Target, a FAS1 domain-containing protein from an unclassified Brevundimonas: MTRAPILLAVLCALAACEREAAPSQPSAPPVAQPQPTSTVWGGMTARPDLTTFTDSAAAAGAEPLLRSGGPWTVFAPTNDAFAKLPVEQREPLLKPENRDALRALITYHIIPGRLTTADLAARATAAGGVFDLTTVEGGALKVAFRDGRLTIMDGSGAIATIAEPDEASANGVFHTLGTALQKNSPSG
Binder, the starting design, a 64-residue minibinder: GIYTREMENDDYYLKLEYDDDTDTYRPTMEFNGGNVTNKRVDEAFKIVLDMIDEFEELKKELNQ

Computed backbone of the complex, before any changes:
Amino acid sequence: MTRAPILLAVLCALAACEREAAPSQPSAPPVAQPQPTSTVWGGMTARPDLTTFTDSAAAAGAEPLLRSGGPWTVFAPTNDAFAKLPVEQREPLLKPENRDALRALITYHIIPGRLTTADLAARATAAGGVFDLTTVEGGALKVAFRDGRLTIMDGSGAIATIAEPDEASANGVFHTLGTALQKNSPSG
Amino acid sequence: GIYTREMENDDYYLKLEYDDDTDTYRPTMEFNGGNVTNKRVDEAFKIVLDMIDEFEELKKELNQ
């Protein structure tokens, strides 16, 4: 009277981690390997209008996440979007002692999952017009869809719209923004 | 110039400023009493979206 679970979990013989190979050899100079232009990281770094965001993401230590993790949806603010921030908000983020704040800002723009504008619109419609996204940083973004327009409200209450949508890659999608997102209002 | 829409009821005060020189929206949300729950914020945001829709219609008329 026993059910026979036939499910053999035949794991593909995935290459075991070869951690025991002679690891302490002196490296030749690292040979730059072509980055897959198909990752969100590759796609964003190919854009001259995203250099502030990608340089900041690299400085914050987010490059490995975006390069190989995912799938990701990235709301990538343009250089013009960053220029709209007051200098007293931008300038401190460049200091090394503020790396954790920079990482929080960068990861507030990253969403787990692959969400195209069609996916965002469908979720907003199914939720009655507005729904929440949880960022990698942990804070929320509110997303609305009306009359063919997606609108994003960040945790500071600021409004952002998508400039160039649906830049697809192998590990996600990115959308450019005309406004940098902030989790908290700067007013105290 | 700056264009403004406001709405107030017993629950909240909402304002939206539209700057047609920079094409930017600046909302203000103030909630009367109680905890600011996610449901209250969503309701307020939907009203702000109505205001945005009105300014988007004005933008179409100005481009005519």
């Amino acid at each position: 009277m026993t059910r026979a679970p036939i499910l053999l979990a035949v794991l593909c013989a995935l290459a075991a981690c070869e951690r025991e190979a002679a690891p302490s050899q002196p490296s030749a100079p690292p040979v730059a390997q072509p980055q897959p232009t198909s990752t969100v990281w590759g796609g964003m770094t190919a854009r001259p209008d995203l250099t502030t965001f990608t340089d900041s993401a690299a400085a914050a230590g987010a490059e490995p996440l975006l390069r190989s993790g995912g799938p990701w949806t990235v709301f990538a603010p343009t250089n013009d979007a960053f220029a709209k921030l007051p200098v007293e908000q931008r300038e401190p983020l460049l200091k090394p002692e503020n790396r954790d704040a920079l990482r929080a800002l960068i990861t507030y723009h990253i969403i787990p999952g692959r969400l195209t504008t069609a996916d965002l619109a469908a979720r907003a419609t199914a939720a009655g017009g507005v729904f929440d996204l949880t960022t990698v940083e942990g804070g929320a973004l509110k997303v609305a869809f009306r009359d063919g327009r997606l609108t994003i409200m960040d945790g500071s209450g600021a409004i952002a719209t998508i400039a160039e949508p649906d830049e697809a890659s192998a590990n996600g999608v990115f959308h450019t923004l005309g406004t940098a997102l902030q989790k908290n209002s700067p007013s105290g | 110039g700056i264009y403004t829409r406001e709405m107030e009821n017993d629950d909240y005060y909402l304002k939206l400023e539209y700057d047609d020189d920079t094409d930017t929206y600046r909302p203000t949300m103030e909630f009367n009493g109680g905890n600011v729950t996610n449901k209250r914020v969503d309701e307020a945001f939907k009203i702000v979206l109505d205001m945005i829709d009105e300014f988007e219609e004005l933008k179409k008329e100005l481009n005519q």

The site on the target mixes a nonpolar patch (Val130, Ala144, Met153, Ile159) with charged residues: Lys142, Arg146 and Arg149 are positive, Asp132 and Asp147 negative. The binder meets it with a strand, carrying Pro27 and Met29, and a long helix. On that helix, Phe45 covers most of the patch, Leu49 sits against Ala144, Arg146 and Thr151, and Asp42, Asp50 and Asp53 form salt bridges with the target's basic residues.

Structures and outcomes alike are computed, not measured: each effect rests on how a structure prediction model rates the interface.

## Trial 1: Val41, Lys46 and Leu49

What happens when three helix residues change together, Val41→Asn, Lys46→Ser and Leu49→Phe?

Result: the variant is expected to be a far weaker binder, so the working design stays as it is. Val41 rests on the target's Lys142, Lys46 lies along Val130 with a backbone hydrogen bond to Arg146, and Leu49 touches Ala144, Arg146 and Thr151. The model gives no dependable pose for the variant. Two substitutions replace long or nonpolar side chains with small polar ones, which probably costs contact, but the three effects can't be separated.

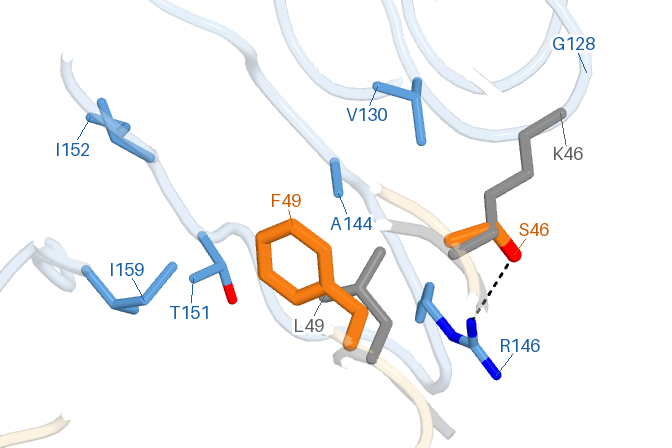
Close-up of Leu49→Phe and Lys46→Ser, old side chains gray, new ones orange, and target residues, including Val130, Ala144, Arg146 and Thr151, blue. Only one of the repeated predictions is pictured each time, with dashes for its possible hydrogen bonds; only those that persist from model to model count as bonds in the text.

## Trial 2: Met29, Asp42 and Ile52

Can the strand take Met29→Phe while the helix takes Asp42→Arg and Ile52→Val?

Result: predicted affinity falls, and the working design is kept. Met29 covers the target's Met153, Ile52 makes only slight contact with Arg149, and Asp42 pairs with Lys142 despite having Asp132 nearby. The variant's own contacts can't be read with confidence. Arginine would bring a positive charge towards Lys142, a likely source of repulsion, though its share of the loss is unknown.

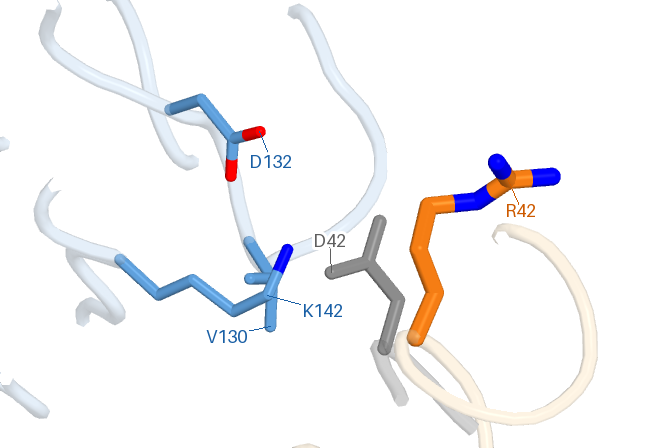
Close-up of Asp42→Arg, laid onto the earlier design's pose, with target residues Val130, Asp132 and Lys142.

## Trial 3: Asp42, Phe45 and Lys46

What if the helix carries Asp42→Asn, Phe45→Leu and Lys46→Arg?

Result: a predicted loss, so nothing is carried forward. Phe45 is the broadest contact in the working design, touching the target's Val130, Lys142, Ala144, Thr151 and Met153. Leucine is smaller and not aromatic, so it may cover less of that surface. The variant has no reliable pose to confirm this, and the other two substitutions may also contribute.

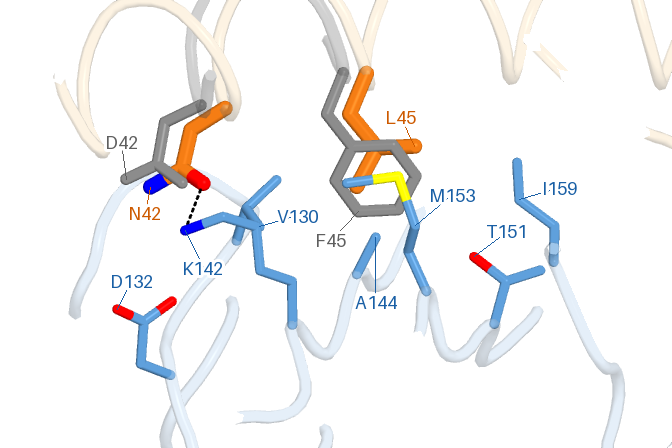
Close-up of Phe45→Leu and Asp42→Asn, with target residues including Val130, Lys142, Ala144 and Met153.

## Trial 4: Leu49

How does the site respond to a single substitution, Leu49→Phe?

Result: the variant is expected to be a much weaker binder, and the working design stands. Leu49 fits against the target's Ala144, Arg146 and Thr151. Phenylalanine is also nonpolar but bulkier, so the likely problem is size. No trustworthy pose shows where the ring would go.

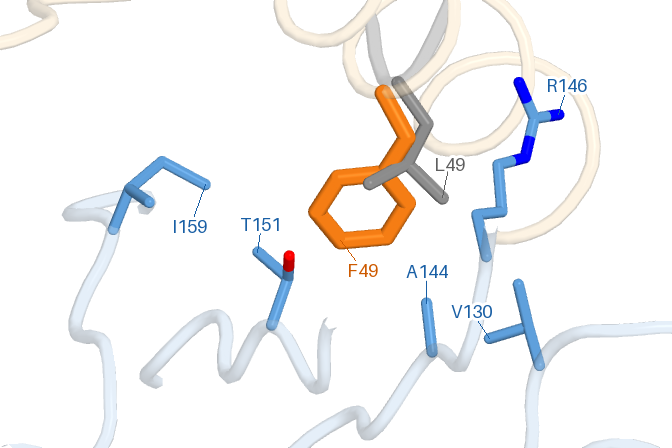
Close-up of Leu49→Phe, laid onto the earlier design's pose, with target residues including Ala144, Arg146 and Thr151.

## Trial 5: Val41, Asp42 and Glu56

Can a charge move one place along the helix, with Val41→Glu and Asp42→Leu, while Glu56→Trp adds a large ring?

Result: a large predicted loss, and the working design is unchanged. Val41 and Asp42 both meet the target's Lys142, the latter through a salt bridge, while Glu56 lies against Arg149. Leucine cannot form that salt bridge, which may be part of the cost. The new contacts are unresolved, and the trial cannot assign blame.

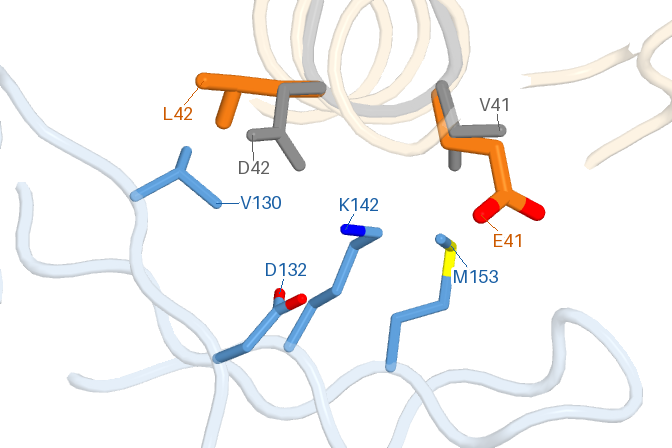
Close-up of Asp42→Leu and Val41→Glu, laid onto the earlier design's pose, with target residues Val130, Asp132, Lys142 and Met153.

## Trial 6: Glu17, Asp42 and Lys46

What do Glu17→Val on a strand and Asp42→Asn with Lys46→Leu on the helix do together?

Result: predicted affinity rises, and all three substitutions enter the working design. Asn42 gives up the salt bridge with the target's Lys142 but hydrogen-bonds to it and touches Val130. Leu46 keeps the contact with Val130 but not the backbone hydrogen bond to Arg146. Residue 17 has no steady contact before or after. Elsewhere, Thr22 gains Lys84, Arg26 a hydrogen bond to the backbone of Ser156, and Pro27 gains Gly157, while Leu49 loses Ala144 and Glu56 loses Arg149. One plausible benefit is that neutral Asn42 no longer sets a negative charge near Asp132, but the gain belongs to the set.

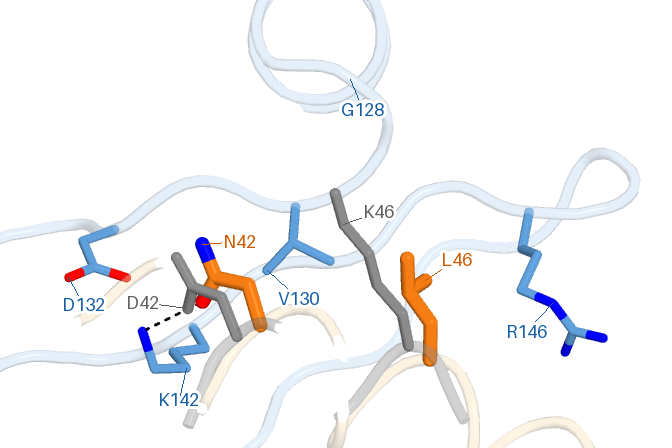
Close-up of Lys46→Leu and Asp42→Asn, with target residues including Val130, Asp132, Lys142 and Arg146.

## Trial 7: Phe45

Does the centre of the helix face need its ring, or will Phe45→Thr do?

Result: the variant is expected to be a far weaker binder, so Phe45 remains. In the working design it now reaches the target's Ile159 as well as Val130, Lys142, Ala144, Thr151 and Met153. Threonine is small and partly polar, and probably leaves much of this surface uncovered. Its pose is too uncertain to inspect.

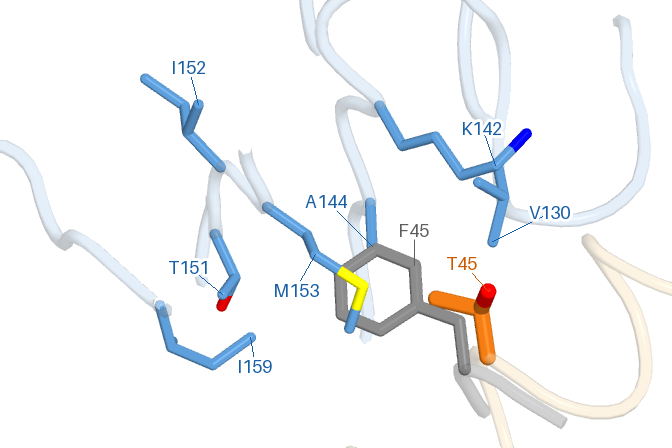
Close-up of Phe45→Thr, with target residues including Val130, Ala144, Met153 and Ile159.

## Trial 8: Arg5

What does Arg5→Leu, on the first strand, change?

Result: predicted affinity is essentially unchanged, and the working design keeps Arg5. Neither side chain has a steady contact with the target, which fits the flat outcome.

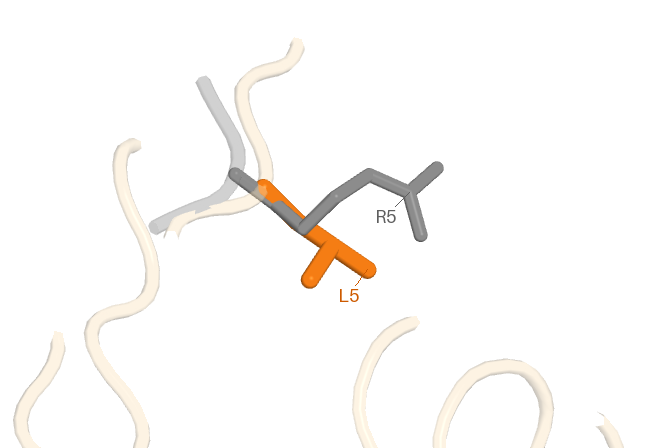
Close-up of Arg5→Leu, with no target residue close enough to be drawn.

## Trial 9: Leu49

With the target's Arg146 close by, could an acid serve here, as Leu49→Glu?

Result: no; a large loss is predicted, and leucine stays. Leu49 touches Arg146 and Thr151 in the working design. Glutamate might attract Arg146, but it is charged where leucine is nonpolar, and that probably costs more than it returns. The model offers no firm pose for it.

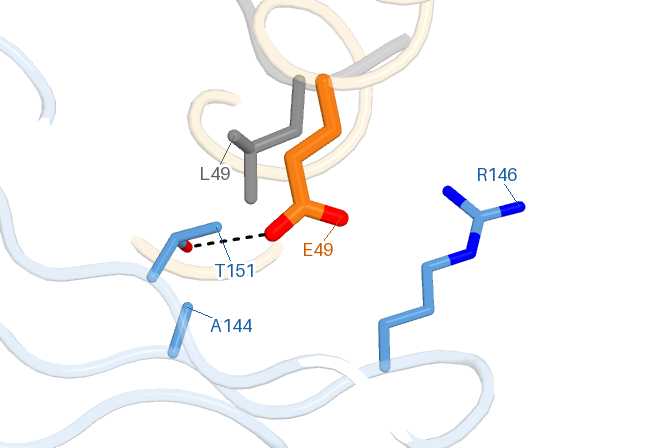
Close-up of Leu49→Glu, with target residues Ala144, Arg146 and Thr151.

## Trial 10: Tyr25, Phe45 and Leu49

How does the interface take Tyr25→Phe on the strand with Phe45→Ala and Leu49→His on the helix?

Result: the combination is expected to bind far more weakly, and it is dropped. Tyr25 lies against the target's Ile159 and shares a backbone-to-backbone hydrogen bond with it; Phe45 covers the nonpolar patch; Leu49 meets Arg146 and Thr151. Alanine is much smaller than phenylalanine, so lost coverage is a likely factor, but the pose is unclear and the effects are pooled.

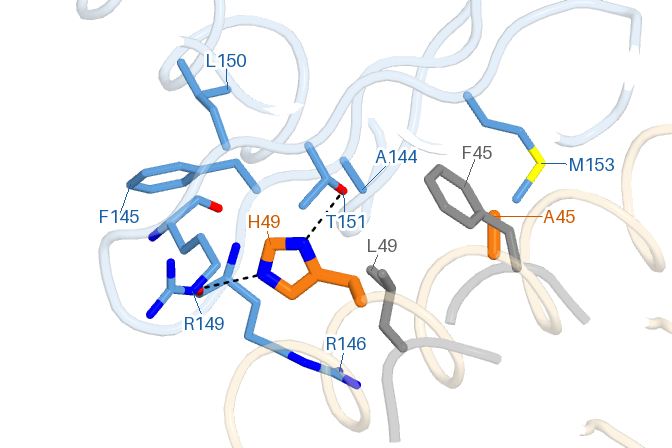
Close-up of Leu49→His and Phe45→Ala, with target residues including Ala144, Arg146, Thr151 and Met153.

## Trial 11: Tyr25, Asn38 and Asp50

What follows from Tyr25→Val, Asn38→Tyr and Asp50→Gln in one step?

Result: predicted affinity falls sharply, and the working design is retained. Asn38 hydrogen-bonds to the target's Asp132 and Lys142, Asp50 forms a salt bridge with Arg146, and Tyr25 holds Ile159. Neutral glutamine cannot make a salt bridge, one possible cost among three. The replacement contacts can't be established.

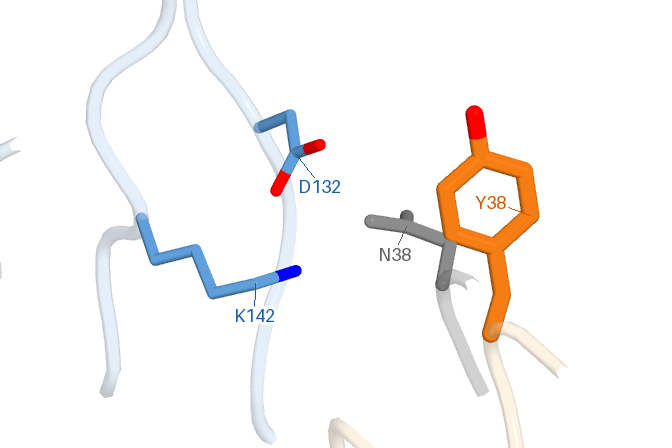
Close-up of Asn38→Tyr, with target residues Asp132 and Lys142.

## Trial 12: Asp53

Asp53 faces two arginines, so what does Asp53→Tyr do?

Result: a predicted gain, and Tyr53 joins the working design. Asp53 has salt bridges with the target's Arg146 and Arg149 but also sits near the like charge of Asp147. Tyr53 lies against all three, and its side chain hydrogen-bonds to the backbone of Arg146. Glu56 now forms a salt bridge with Arg149, and Leu46 touches Arg146, although Asp50 comes close to Asp147. Broader contact without the repulsion from Asp147 probably outweighs the lost charge pairing.

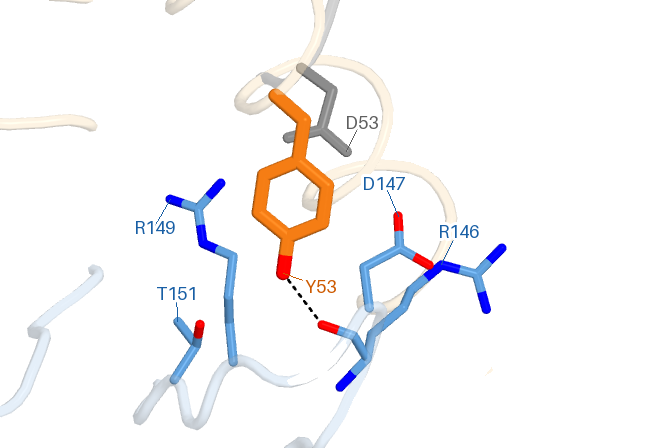
Close-up of Asp53→Tyr, with target residues Arg146, Asp147, Arg149 and Thr151.

## Trial 13: Phe45

Can a smaller, more polar ring work at the centre, as Phe45→His?

Result: the variant is expected to be a weaker binder, so phenylalanine stays. His45 keeps the target's Lys142, Ala144 and Met153 and hydrogen-bonds to Thr151, but loses Val130 and Ile159. The whole pose shifts: Thr22 lets go of Lys84, and Leu49 trades Arg146 for Ala144, while Leu46 gains Gly129 and a backbone hydrogen bond to Arg146. Histidine's polarity probably suits the nonpolar patch less well.

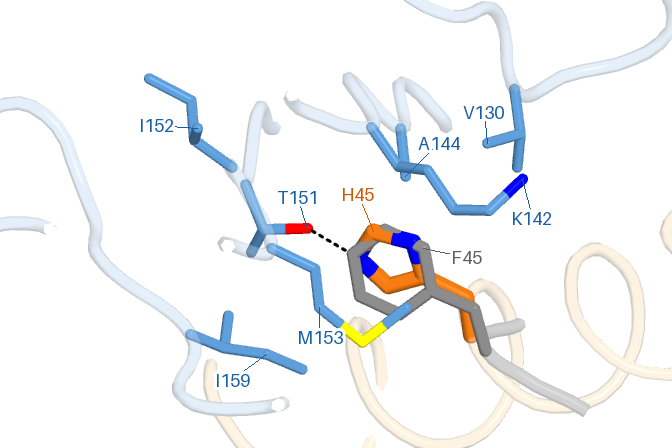
Close-up of Phe45→His, with target residues including Val130, Lys142, Thr151 and Ile159.

## Trial 14: Tyr53

If one large aromatic sits at this position, is a larger one different, as in Tyr53→Trp?

Result: predicted affinity drops, and Tyr53 is kept. Trp53 touches only the target's Arg149, without tyrosine's contacts to Arg146 and Asp147 or its hydrogen bond to the backbone of Arg146. Tyr25's backbone bond with Ile159 and Glu56's salt bridge with Arg149 also disappear. Tryptophan's extra bulk may be what fits poorly.

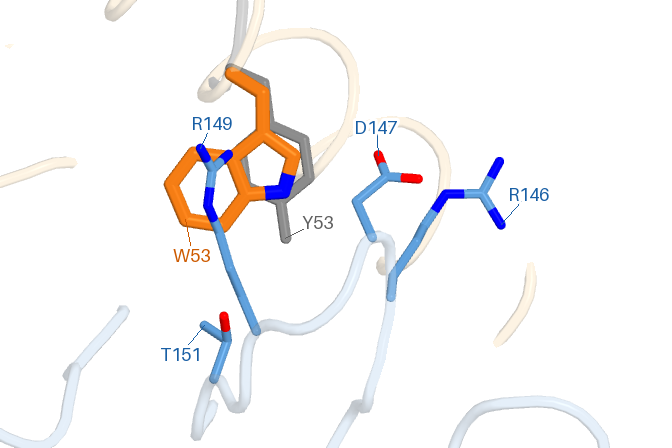
Close-up of Tyr53→Trp, with target residues Arg146, Asp147, Arg149 and Thr151.

## Trial 15: Asn42

Would a nonpolar side chain serve beside the target's Val130, as Asn42→Val?

Result: a large predicted loss, and asparagine remains. Asn42 touches Val130 and hydrogen-bonds to Lys142. Valine's side chain cannot hydrogen-bond, a likely reason for the drop, though the variant's pose is not dependable.

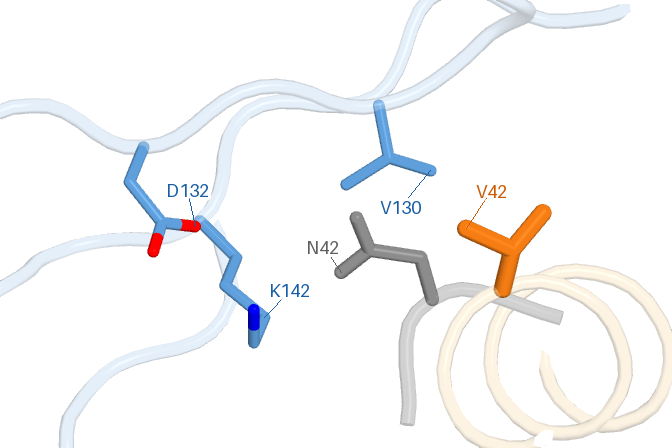
Close-up of Asn42→Val, laid onto the earlier design's pose, with target residues Val130, Asp132 and Lys142.

## Trial 16: Asn42

Does a longer, more flexible nonpolar chain do any differently, as Asn42→Met?

Result: the variant is expected to be a much weaker binder, and the working design holds. Methionine, like valine, offers no good replacement for asparagine's hydrogen bond to the target's Lys142. Again, the new contacts cannot be trusted.

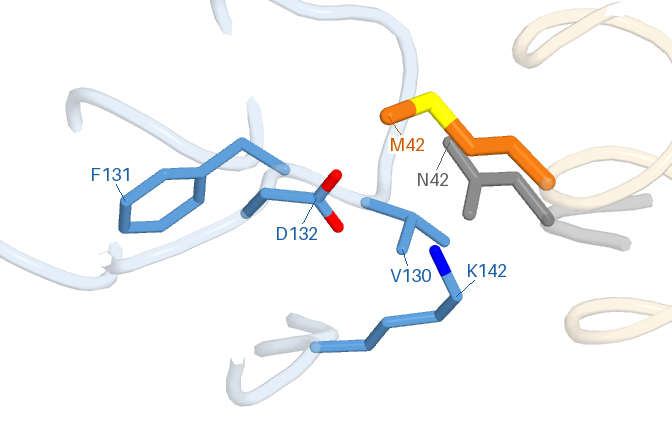
Close-up of Asn42→Met, with target residues Val130, Phe131, Asp132 and Lys142.

## Trial 17: Pro27

What does trimming the strand residue do, as Pro27→Ala?

Result: a large predicted gain, and Ala27 enters the working design. Pro27 rests on the target's Gly157 and Ile159. Ala27 gives up that side-chain contact but forms a backbone-to-backbone hydrogen bond with Gly157. Nearby, Arg26 gains Ala158, while Phe45 loses Ile159. Alanine probably helps because its backbone is freer to hydrogen-bond than proline's.

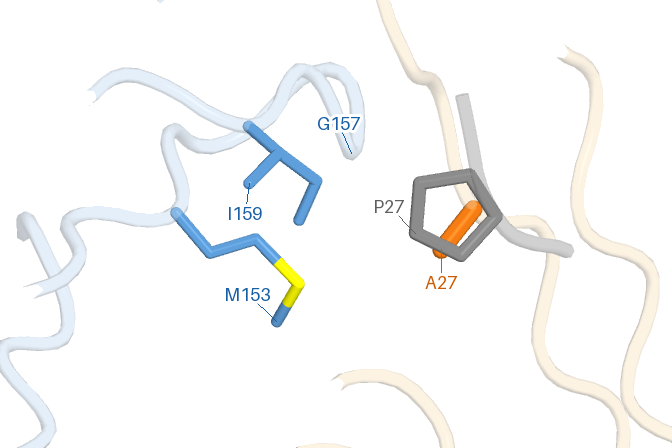
Close-up of Pro27→Ala, with target residues Met153, Gly157 and Ile159.

## What this target wants

The best design overall is the one that carries Glu17→Val, Pro27→Ala, Asp42→Asn, Lys46→Leu and Asp53→Tyr, and it is predicted to bind far more strongly than the start: GIYTREMENDDYYLKLVYDDDTDTYRATMEFNGGNVTNKRVNEAFLIVLDMIYEFEELKKELNQ

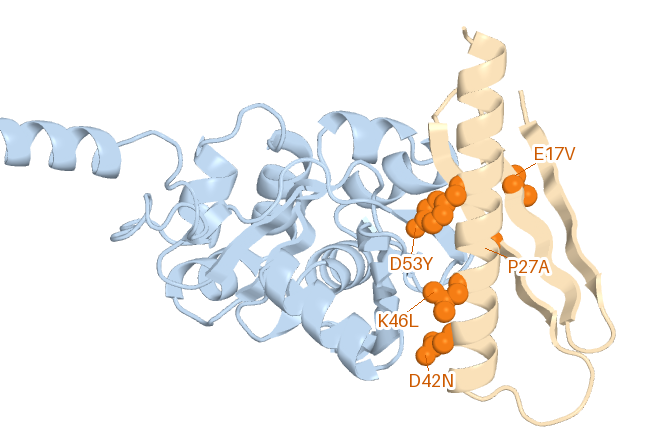
The whole final complex, target pale blue and binder pale orange, with side chains that differ from the start as orange spheres.

The predictions favor a nonpolar core on the helix. Position 45 wants phenylalanine: threonine and histidine each lose on their own. Position 49 wants leucine, since both bulkier phenylalanine and charged glutamate are costly alone. Leucine at 46 looks suitable beside the target's Val130, but it was only tested alongside other changes.

Around that core, polarity matters. Position 42 favors asparagine, which reaches the target's Lys142; valine and methionine both fail there. Position 53 favors tyrosine over aspartate or tryptophan, beside Arg146 and Arg149. Asp50 and Glu56 form salt bridges with those arginines and seem worth keeping, though neither was tested alone.

On the strand, the predictions favor alanine over proline at 27, where the backbone can pair with Gly157. Tyr25 also pairs with the target through its backbone, but its substitutions came only in groups. Position 5, away from the target, appears to matter little. What to avoid, then, is polar or undersized side chains at the centre, extra bulk at 49 and 53, and purely nonpolar ones at 42.